A binder for this site on subunit B of the Na(+)-translocating NADH-quinone reductase from Pseudoalteromonadaceae faces a mixed surface. Oily side chains sit among acids and lysines, so it must cover the former without stranding the latter away from water and partners. All structures and binding effects here are computed estimates that only experiments could confirm.

Target sequence: MKHRLSHLNFNDIEIPEVNIHSFEMGDYLLEVDYNDHKGYVFDDQDNIVKFRNVTQVKEALNECRVKHAYLVHQSAYDEMCGGAEGNSSELKIELNFKH

Starting nanobody: QVQLVQSGGGLVQAGGSLRLSCAASVRMSYILVIGWYRQAPGKQRELVADIVSPGSKDYADSGKGRFTISRDNAKNTVYLQMNRLKPEDTAVYYCHADLSSLVGNSAWGQGTQVTVSS

A model of the two together, with the target as the first chain:
């Protein structure tokens, strides 16, 4: 199930985990673990929300509370292969996502 | 401009199967999300299934357990295998992709009619 950005940024919402996926082509995608569902965040036109950097993600989530936030980058091997071979390997770095 | 060329679909009896195909004009590495939506007459378009790079799959409840999304990166093609079809699955099915900002915003396929007779 998809998360909707328009449904998340409210001061009565706490998001336990945010994962910001960094792509080498310069796109950042937002994944949230919320309401026991981990999923990517889409707009109301069914397009995935694309960010240019982490700061834009922080601004988009500036009214809700985020418990843990991570910057996630797939290994160079996974990027080259599109994740087709072997175990997915992720580099996860916790961010200071202060509101 | 990125193009999504759909194939498959048609008329099938209830309980039957169909496989939809969607071939992209660019490599899968330029596609952030690719998948399938459907729209029946008088209803809102709804997600059927998609794949978010690098490979996370999501299925709508209406087709969960009956539908399988897959992709072949070498062929730049995404498939929707639809099993145990019901009359309620009758709709126009659209392939959709969210693209890397380097190549565009999004693309839609032309749509294909799936009709499930009782």
């Amino acid at each position: 199930m998809k998360h909707r950005l328009s449904h998340l940024n409210f001061n009565d919402i706490e998001i336990p985990e945010v994962n910001i996926h960094s792509f080498e082509m310069g796109d950042y995608l937002l994944e949230v673990d919320y309401n026991d569902h981990k999923g990517y965040v889409f707009d109301d036109q069914d397009n995935i929300v694309k960010f240019r950097n982490v700061t834009q993600v922080k601004e988009a989530l500036n009214e809700c509370r985020v418990k843990h936030a991570y910057l996630v980058h797939q290994s160079a091997y996974d990027e080259m292969c599109g994740g087709a071979e072997g175990n997915s390997s992720e580099l996860k770095i916790e961010l200071n996502f202060k509101h | 401009q990125v193009q999504l060329v759909q194939s498959g679909g048609g008329l099938v009896q209830a309980g039957g199967s169909l496989r939809l195909s969607c071939a992209a004009s660019v490599r899968m590495s330029y596609i952030l999300v690719i998948g399938w939506y459907r729209q029946a007459p008088g209803k809102q378009r709804e997600l059927v299934a998609d794949i978010v790079s690098p490979g996370s799959k999501d299925y709508a409840d209406s087709g969960k357990g009956r539908f399988t999304i897959s992709r072949d990166n070498a062929k730049n093609t995404v498939y929707l295998q639809m099993n145990r079809l019901k009359p309620e699955d009758t709709a126009v099915y659209y392939c959709h992709a969210d693209l890397s900002s380097l190549v565009g915003n999004s693309a839609w396929g032309q749509g294909t009619q799936v009709t499930v007779s009782s």

Numbering runs sequentially along each chain, not by an antibody scheme. Every edit is made in the nanobody, on the running best.

Problem: Ser53 in CDR2 rests against target Phe23. Is serine 53 to tyrosine predicted to give a better binder?

Solution: No, predicted comparable. Tyrosine meets the same residue, and its ring apparently adds little.

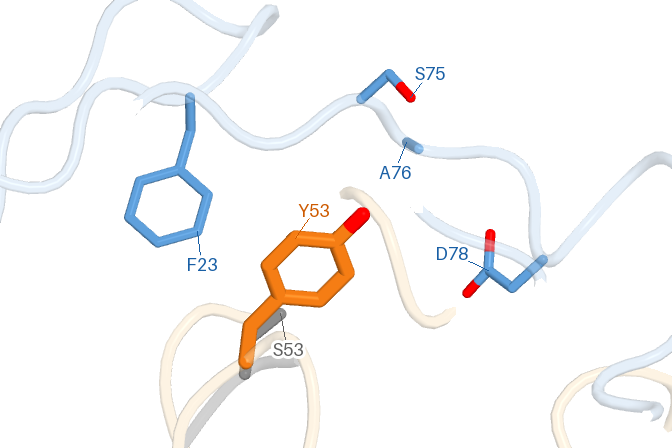
Serine 53 to tyrosine near target Phe23, with the old side chain gray, the new one orange and target residues blue. In every panel, a dashed line is a polar contact in that particular model; the text goes by what most predictions agree on, which may be fewer bonds.

Problem: Tyr30 in CDR1 lies against target Met25. Should I prioritize tyrosine 30 to glutamine?

Solution: No particular reason; predicted binding is unchanged. Glutamine only grazes Met25, and binder Asn105 loses a hydrogen bond to target Lys50, so both contacts seem dispensable.

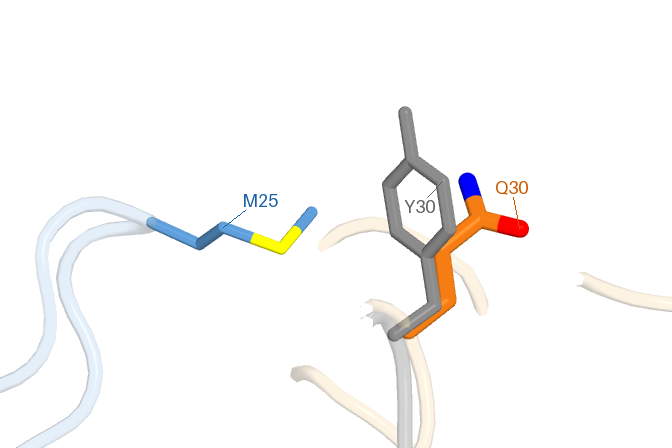
Tyrosine 30 to glutamine near target Met25.

Problem: Ser106 in CDR3 brushes target Asn47. Would dropping serine 106 to aspartate mean missing a better binder?

Solution: Yes, it is predicted to bind better and becomes the running best. Aspartate still only brushes Asn47, and binder Tyr37 loses its hydrogen bond to target Lys2, so the contacts leave the gain unexplained.

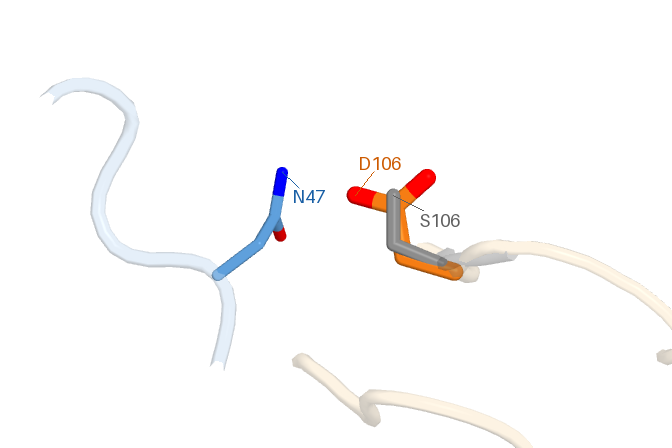
Serine 106 to aspartate near target Asn47.

Problem: Ser101 in CDR3 hydrogen-bonds to target Asp27 through backbone and side chain. Would serine 101 to glutamine give a stronger or weaker binder?

Solution: Neither, by prediction. Glutamine keeps those bonds and reaches target Lys50, while binder Leu47 leaves target Lys2. Either polar side chain seems to satisfy the acid.

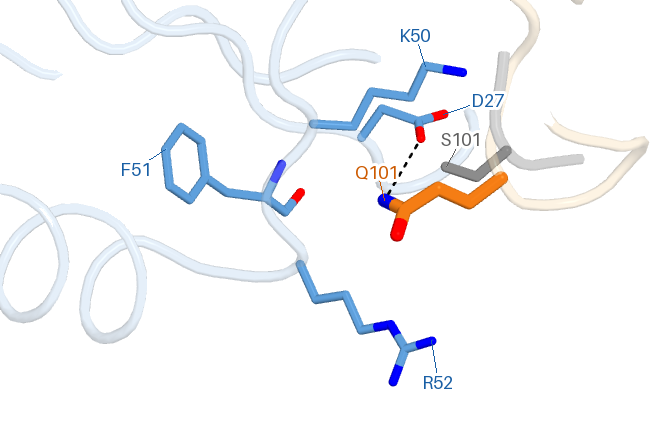
Glutamine replacing serine 101, with target Asp27 and Lys50.

Problem: Leu99 in CDR3 hydrogen-bonds through its backbone to target Lys50. Tell me plainly whether leucine 99 to phenylalanine helps or harms predicted binding.

Solution: Neither, really. The bond persists, plausibly because it needs only the backbone. Binder Tyr37 regains target Lys2 and binder Asp106 settles against target Asn47, without evident benefit.

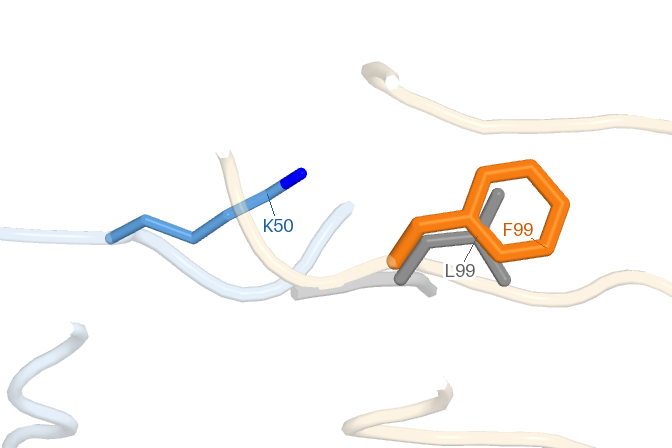
Leucine 99 to phenylalanine beside target Lys50.

Problem: Leu32 in CDR1 nestles against target Asp27, Leu29 and Lys50. Does leucine 32 to glutamine improve binding?

Solution: No, it is predicted to bind far worse. No reliable bound arrangement emerges, so new contacts cannot be read. A polar amide probably suits the oily Leu29 and the lysine's hydrocarbon stem poorly.

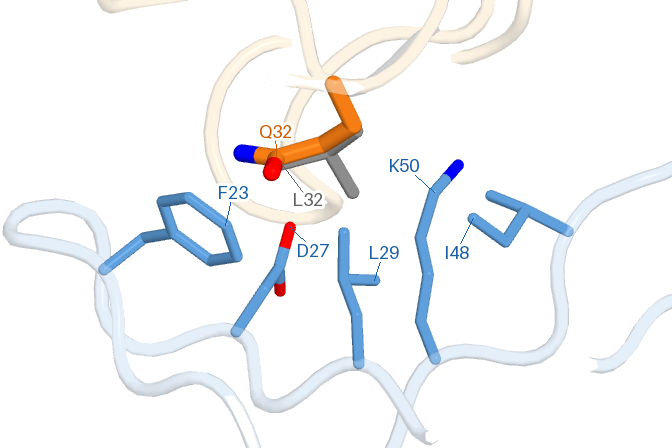
Leucine 32 to glutamine among target Asp27, Leu29 and Lys50.

Problem: Ser56 in CDR2 skims target Tyr40. Is the serine 56 to aspartate variant predicted to be better?

Solution: No, predicted comparable. Aspartate leans on Tyr40 but approaches the likewise negative target Glu31, so packing and repulsion may cancel.

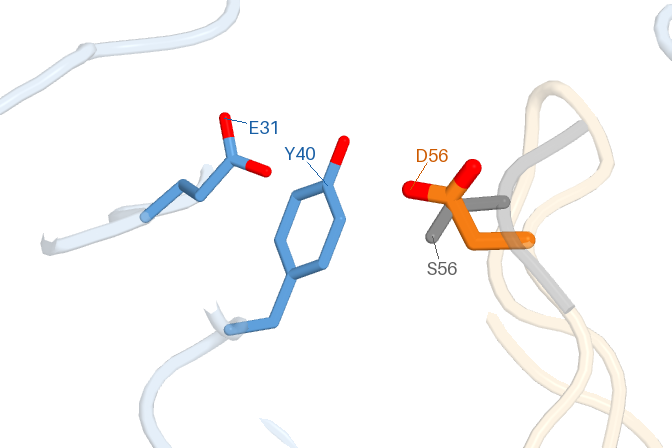
Serine 56 to aspartate near target Glu31 and Tyr40.

Problem: Asp98 in CDR3 contacts target Asn47 and Ile48, hydrogen-bonding to the latter's backbone. Does aspartate 98 to asparagine deserve priority?

Solution: Not particularly; modelled binding holds steady. Asparagine keeps these contacts and adds a hydrogen bond to Asn47, while binder Gly104's backbone bonds to target Lys50. Shape and hydrogen bonding seem to matter more here than charge.

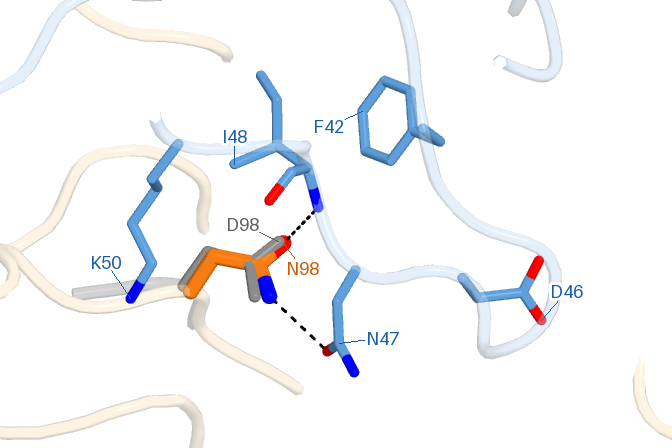
Aspartate 98 to asparagine beside target Asn47 and Ile48.

Problem: Ser29 in CDR1 hardly reaches target Met25. If I drop serine 29 to leucine, do I miss a better binder?

Solution: No, it is expected to bind about the same. Leucine does meet Met25, but perhaps too peripherally to matter.

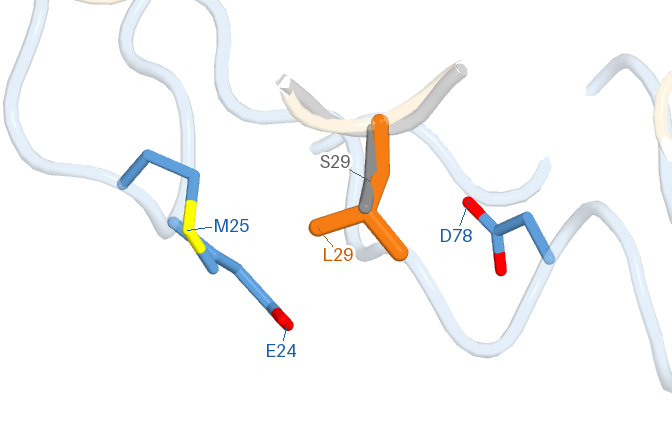
Serine 29 to leucine near target Met25.

Problem: Binder Leu99 holds target Lys50 through its backbone. Would you call the leucine 99 to threonine variant stronger or weaker?

Solution: Weaker, as predicted binding falls. That bond survives and binder Asp98 gains a salt bridge to Lys50, but binder Asn105 loses its backbone bond there. Since phenylalanine is tolerated, a larger hydrophobic residue may help shape this loop.

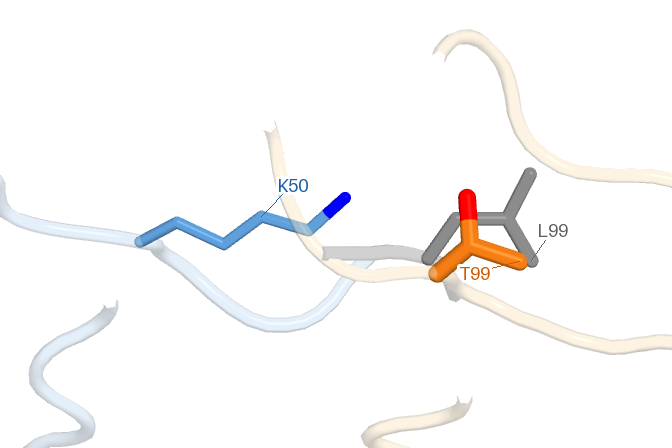
Leucine 99 to threonine beside target Lys50.

Problem: Binder Leu32 sits against target Asp27, Leu29 and Lys50. Does leucine 32 to phenylalanine help or harm?

Solution: It harms predicted binding. The ring keeps those neighbors and adds target Phe23, but binder His96 loses its hydrogen bond to target Asn47. Together with the glutamine result, this suggests the spot needs both oiliness and leucine's shape.

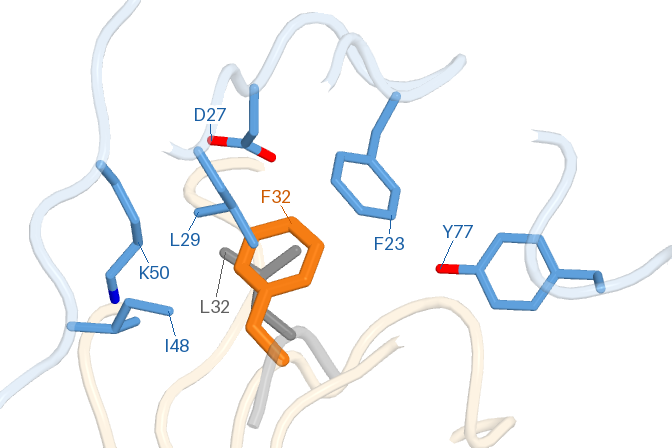
Leucine 32 to phenylalanine among target Phe23, Asp27, Leu29 and Lys50.

Problem: Binder Ser29 just grazes target Met25. Does serine 29 to glutamine make the nanobody bind better?

Solution: No, computed binding stays about the same. Glutamine reaches Met25 as leucine does, suggesting indifference to polarity here.

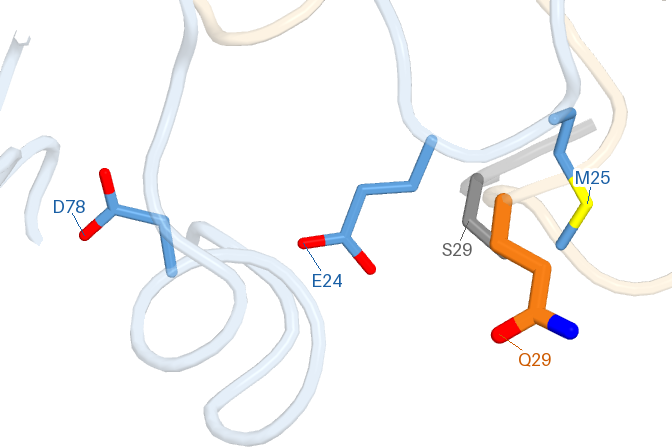
Serine 29 to glutamine near target Met25.

Problem: Pro54 in CDR2 touches target Phe23 and Gln74. Is proline 54 to tyrosine predicted to give the better binder?

Solution: No, predicted worse. The nanobody shifts, with tyrosine against target Gln74 and Ala76 and binder Leu32 reaching Phe23. Binder Leu47 and Asp50 lose their contact and salt bridge with target Lys2, and binder His96 its bond to target Asn47. The ring is probably too bulky for the original fit.

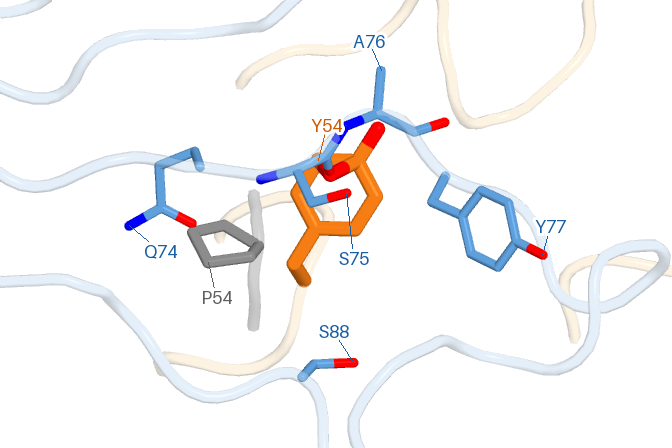
Proline 54 to tyrosine near target Gln74 and Ala76, with the old binder laid onto the new pose.

Problem: Ser100 in CDR3 hydrogen-bonds to target Asp27. Should I prioritize serine 100 to methionine?

Solution: No particular reason; predicted binding is level. Methionine trades the bond for contact with target Met25, while binder Leu32 reaches target Phe23 and binder Gly104's backbone bonds to target Lys50. The exchange appears even.

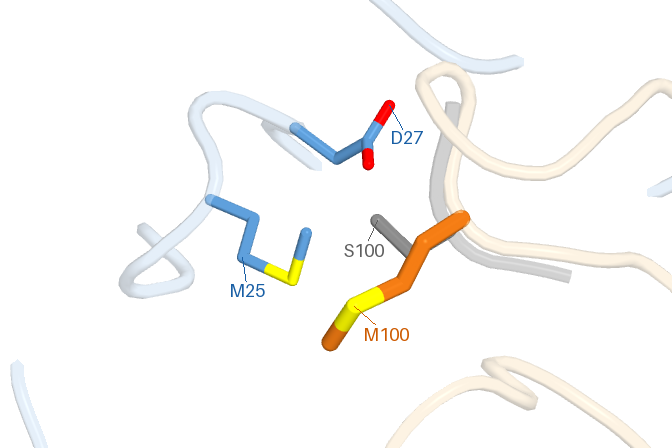
Serine 100 to methionine near target Met25 and Asp27.

Problem: Val33 in CDR1 rests on target Phe42 and Ile48. Would leaving out valine 33 to alanine cost me a better binder?

Solution: No, it is modelled to bind about the same. Alanine scarcely reaches Ile48, but binder Val52 now meets it, perhaps compensating. Binder Tyr37 and Gly104 also gain hydrogen bonds to target Lys2 and Lys50, respectively.

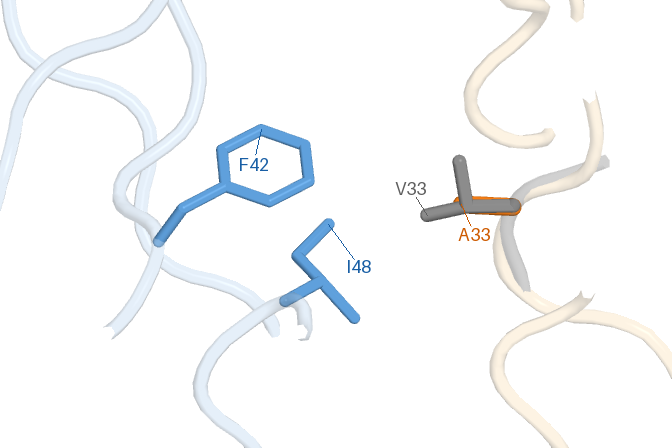
Valine 33 to alanine beside target Phe42 and Ile48.

Problem: Binder Asp106 lightly touches target Asn47. Would aspartate 106 to tyrosine make a stronger or weaker binder?

Solution: Weaker, by prediction, although tyrosine makes fuller contact with Asn47. Aspartate outdoes both serine and tyrosine, so its charge may matter, though no contact shows how.

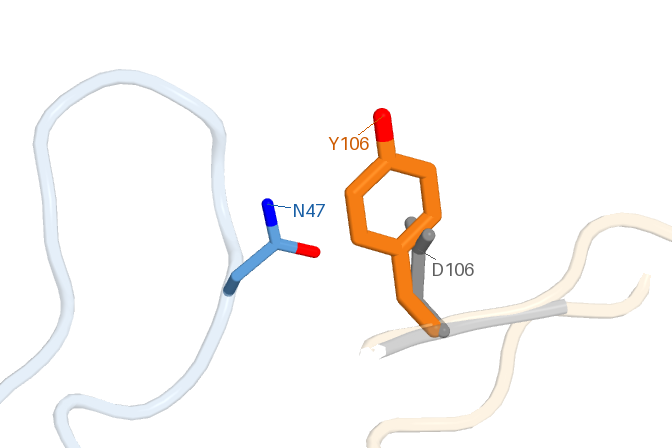
Aspartate 106 to tyrosine near target Asn47.

Problem: Binder Ser53 lies against target Phe23. Plainly, does serine 53 to isoleucine help or harm?

Solution: Neither is predicted. Isoleucine only skims Phe23. With tyrosine also neutral, this position seems permissive.

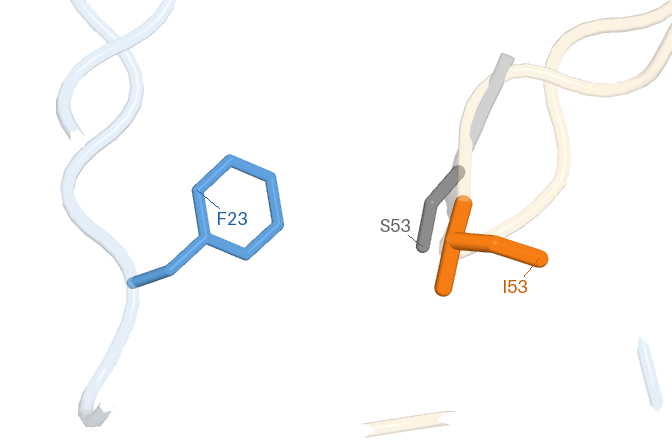
Serine 53 to isoleucine near target Phe23.

Problem: Binder Pro54 contacts target Phe23 and Gln74. Does proline 54 to asparagine improve binding?

Solution: Yes, predicted binding goes up, making this the running best. Asparagine keeps Phe23, leaves Gln74 and hydrogen-bonds to target Tyr40. Binder Tyr37 regains its bond to target Lys2, and binder Asp98 and Asp106 bond to target Asn47. Unlike tyrosine, the compact amide probably supplies a polar partner without displacing the nanobody.

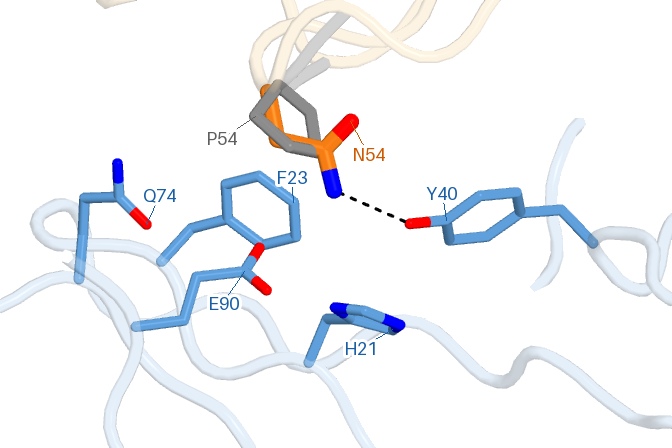
Proline 54 to asparagine beside target Phe23, Tyr40 and Gln74.

The overall best carries serine 106 to aspartate and proline 54 to asparagine. It is predicted to bind far better than the start, with moderate confidence in the modelled interface.

Final sequence: QVQLVQSGGGLVQAGGSLRLSCAASVRMSYILVIGWYRQAPGKQRELVADIVSNGSKDYADSGKGRFTISRDNAKNTVYLQMNRLKPEDTAVYYCHADLSSLVGNDAWGQGTQVTVSS

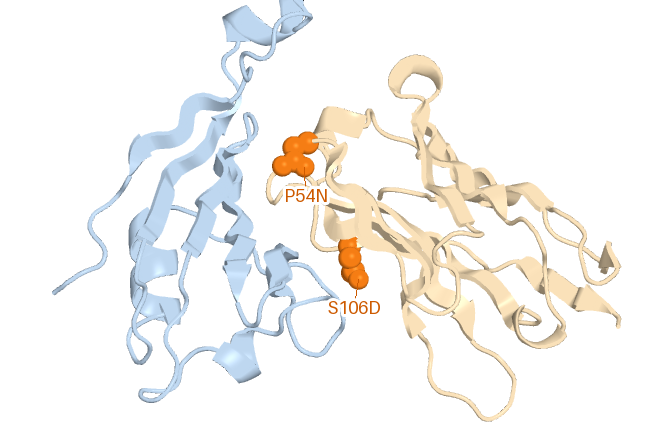
The final complex, with the target pale blue, the binder pale orange and side chains differing from the start as orange spheres.

For this target, the predictions favor leucine at binder position 32, against target Phe23, Asp27, Leu29 and Lys50. They favor a compact hydrogen-bonding residue at binder 54 facing target Tyr40, aspartate at binder 106 near target Asn47, and a sizeable hydrophobic residue at binder 99. The modelled interface also pairs binder Asp50 with target Lys2 and binder His96 with target Asn47, though neither binder residue is edited. Binder 98 and 101 accept either polar side chain tried, while 29, 30, 33, 53, 56 and 100 tolerate change without predicted gain. The predictions argue against glutamine or phenylalanine at 32, tyrosine at 54 or 106, and threonine at 99, and against assuming that more contact means a better fit.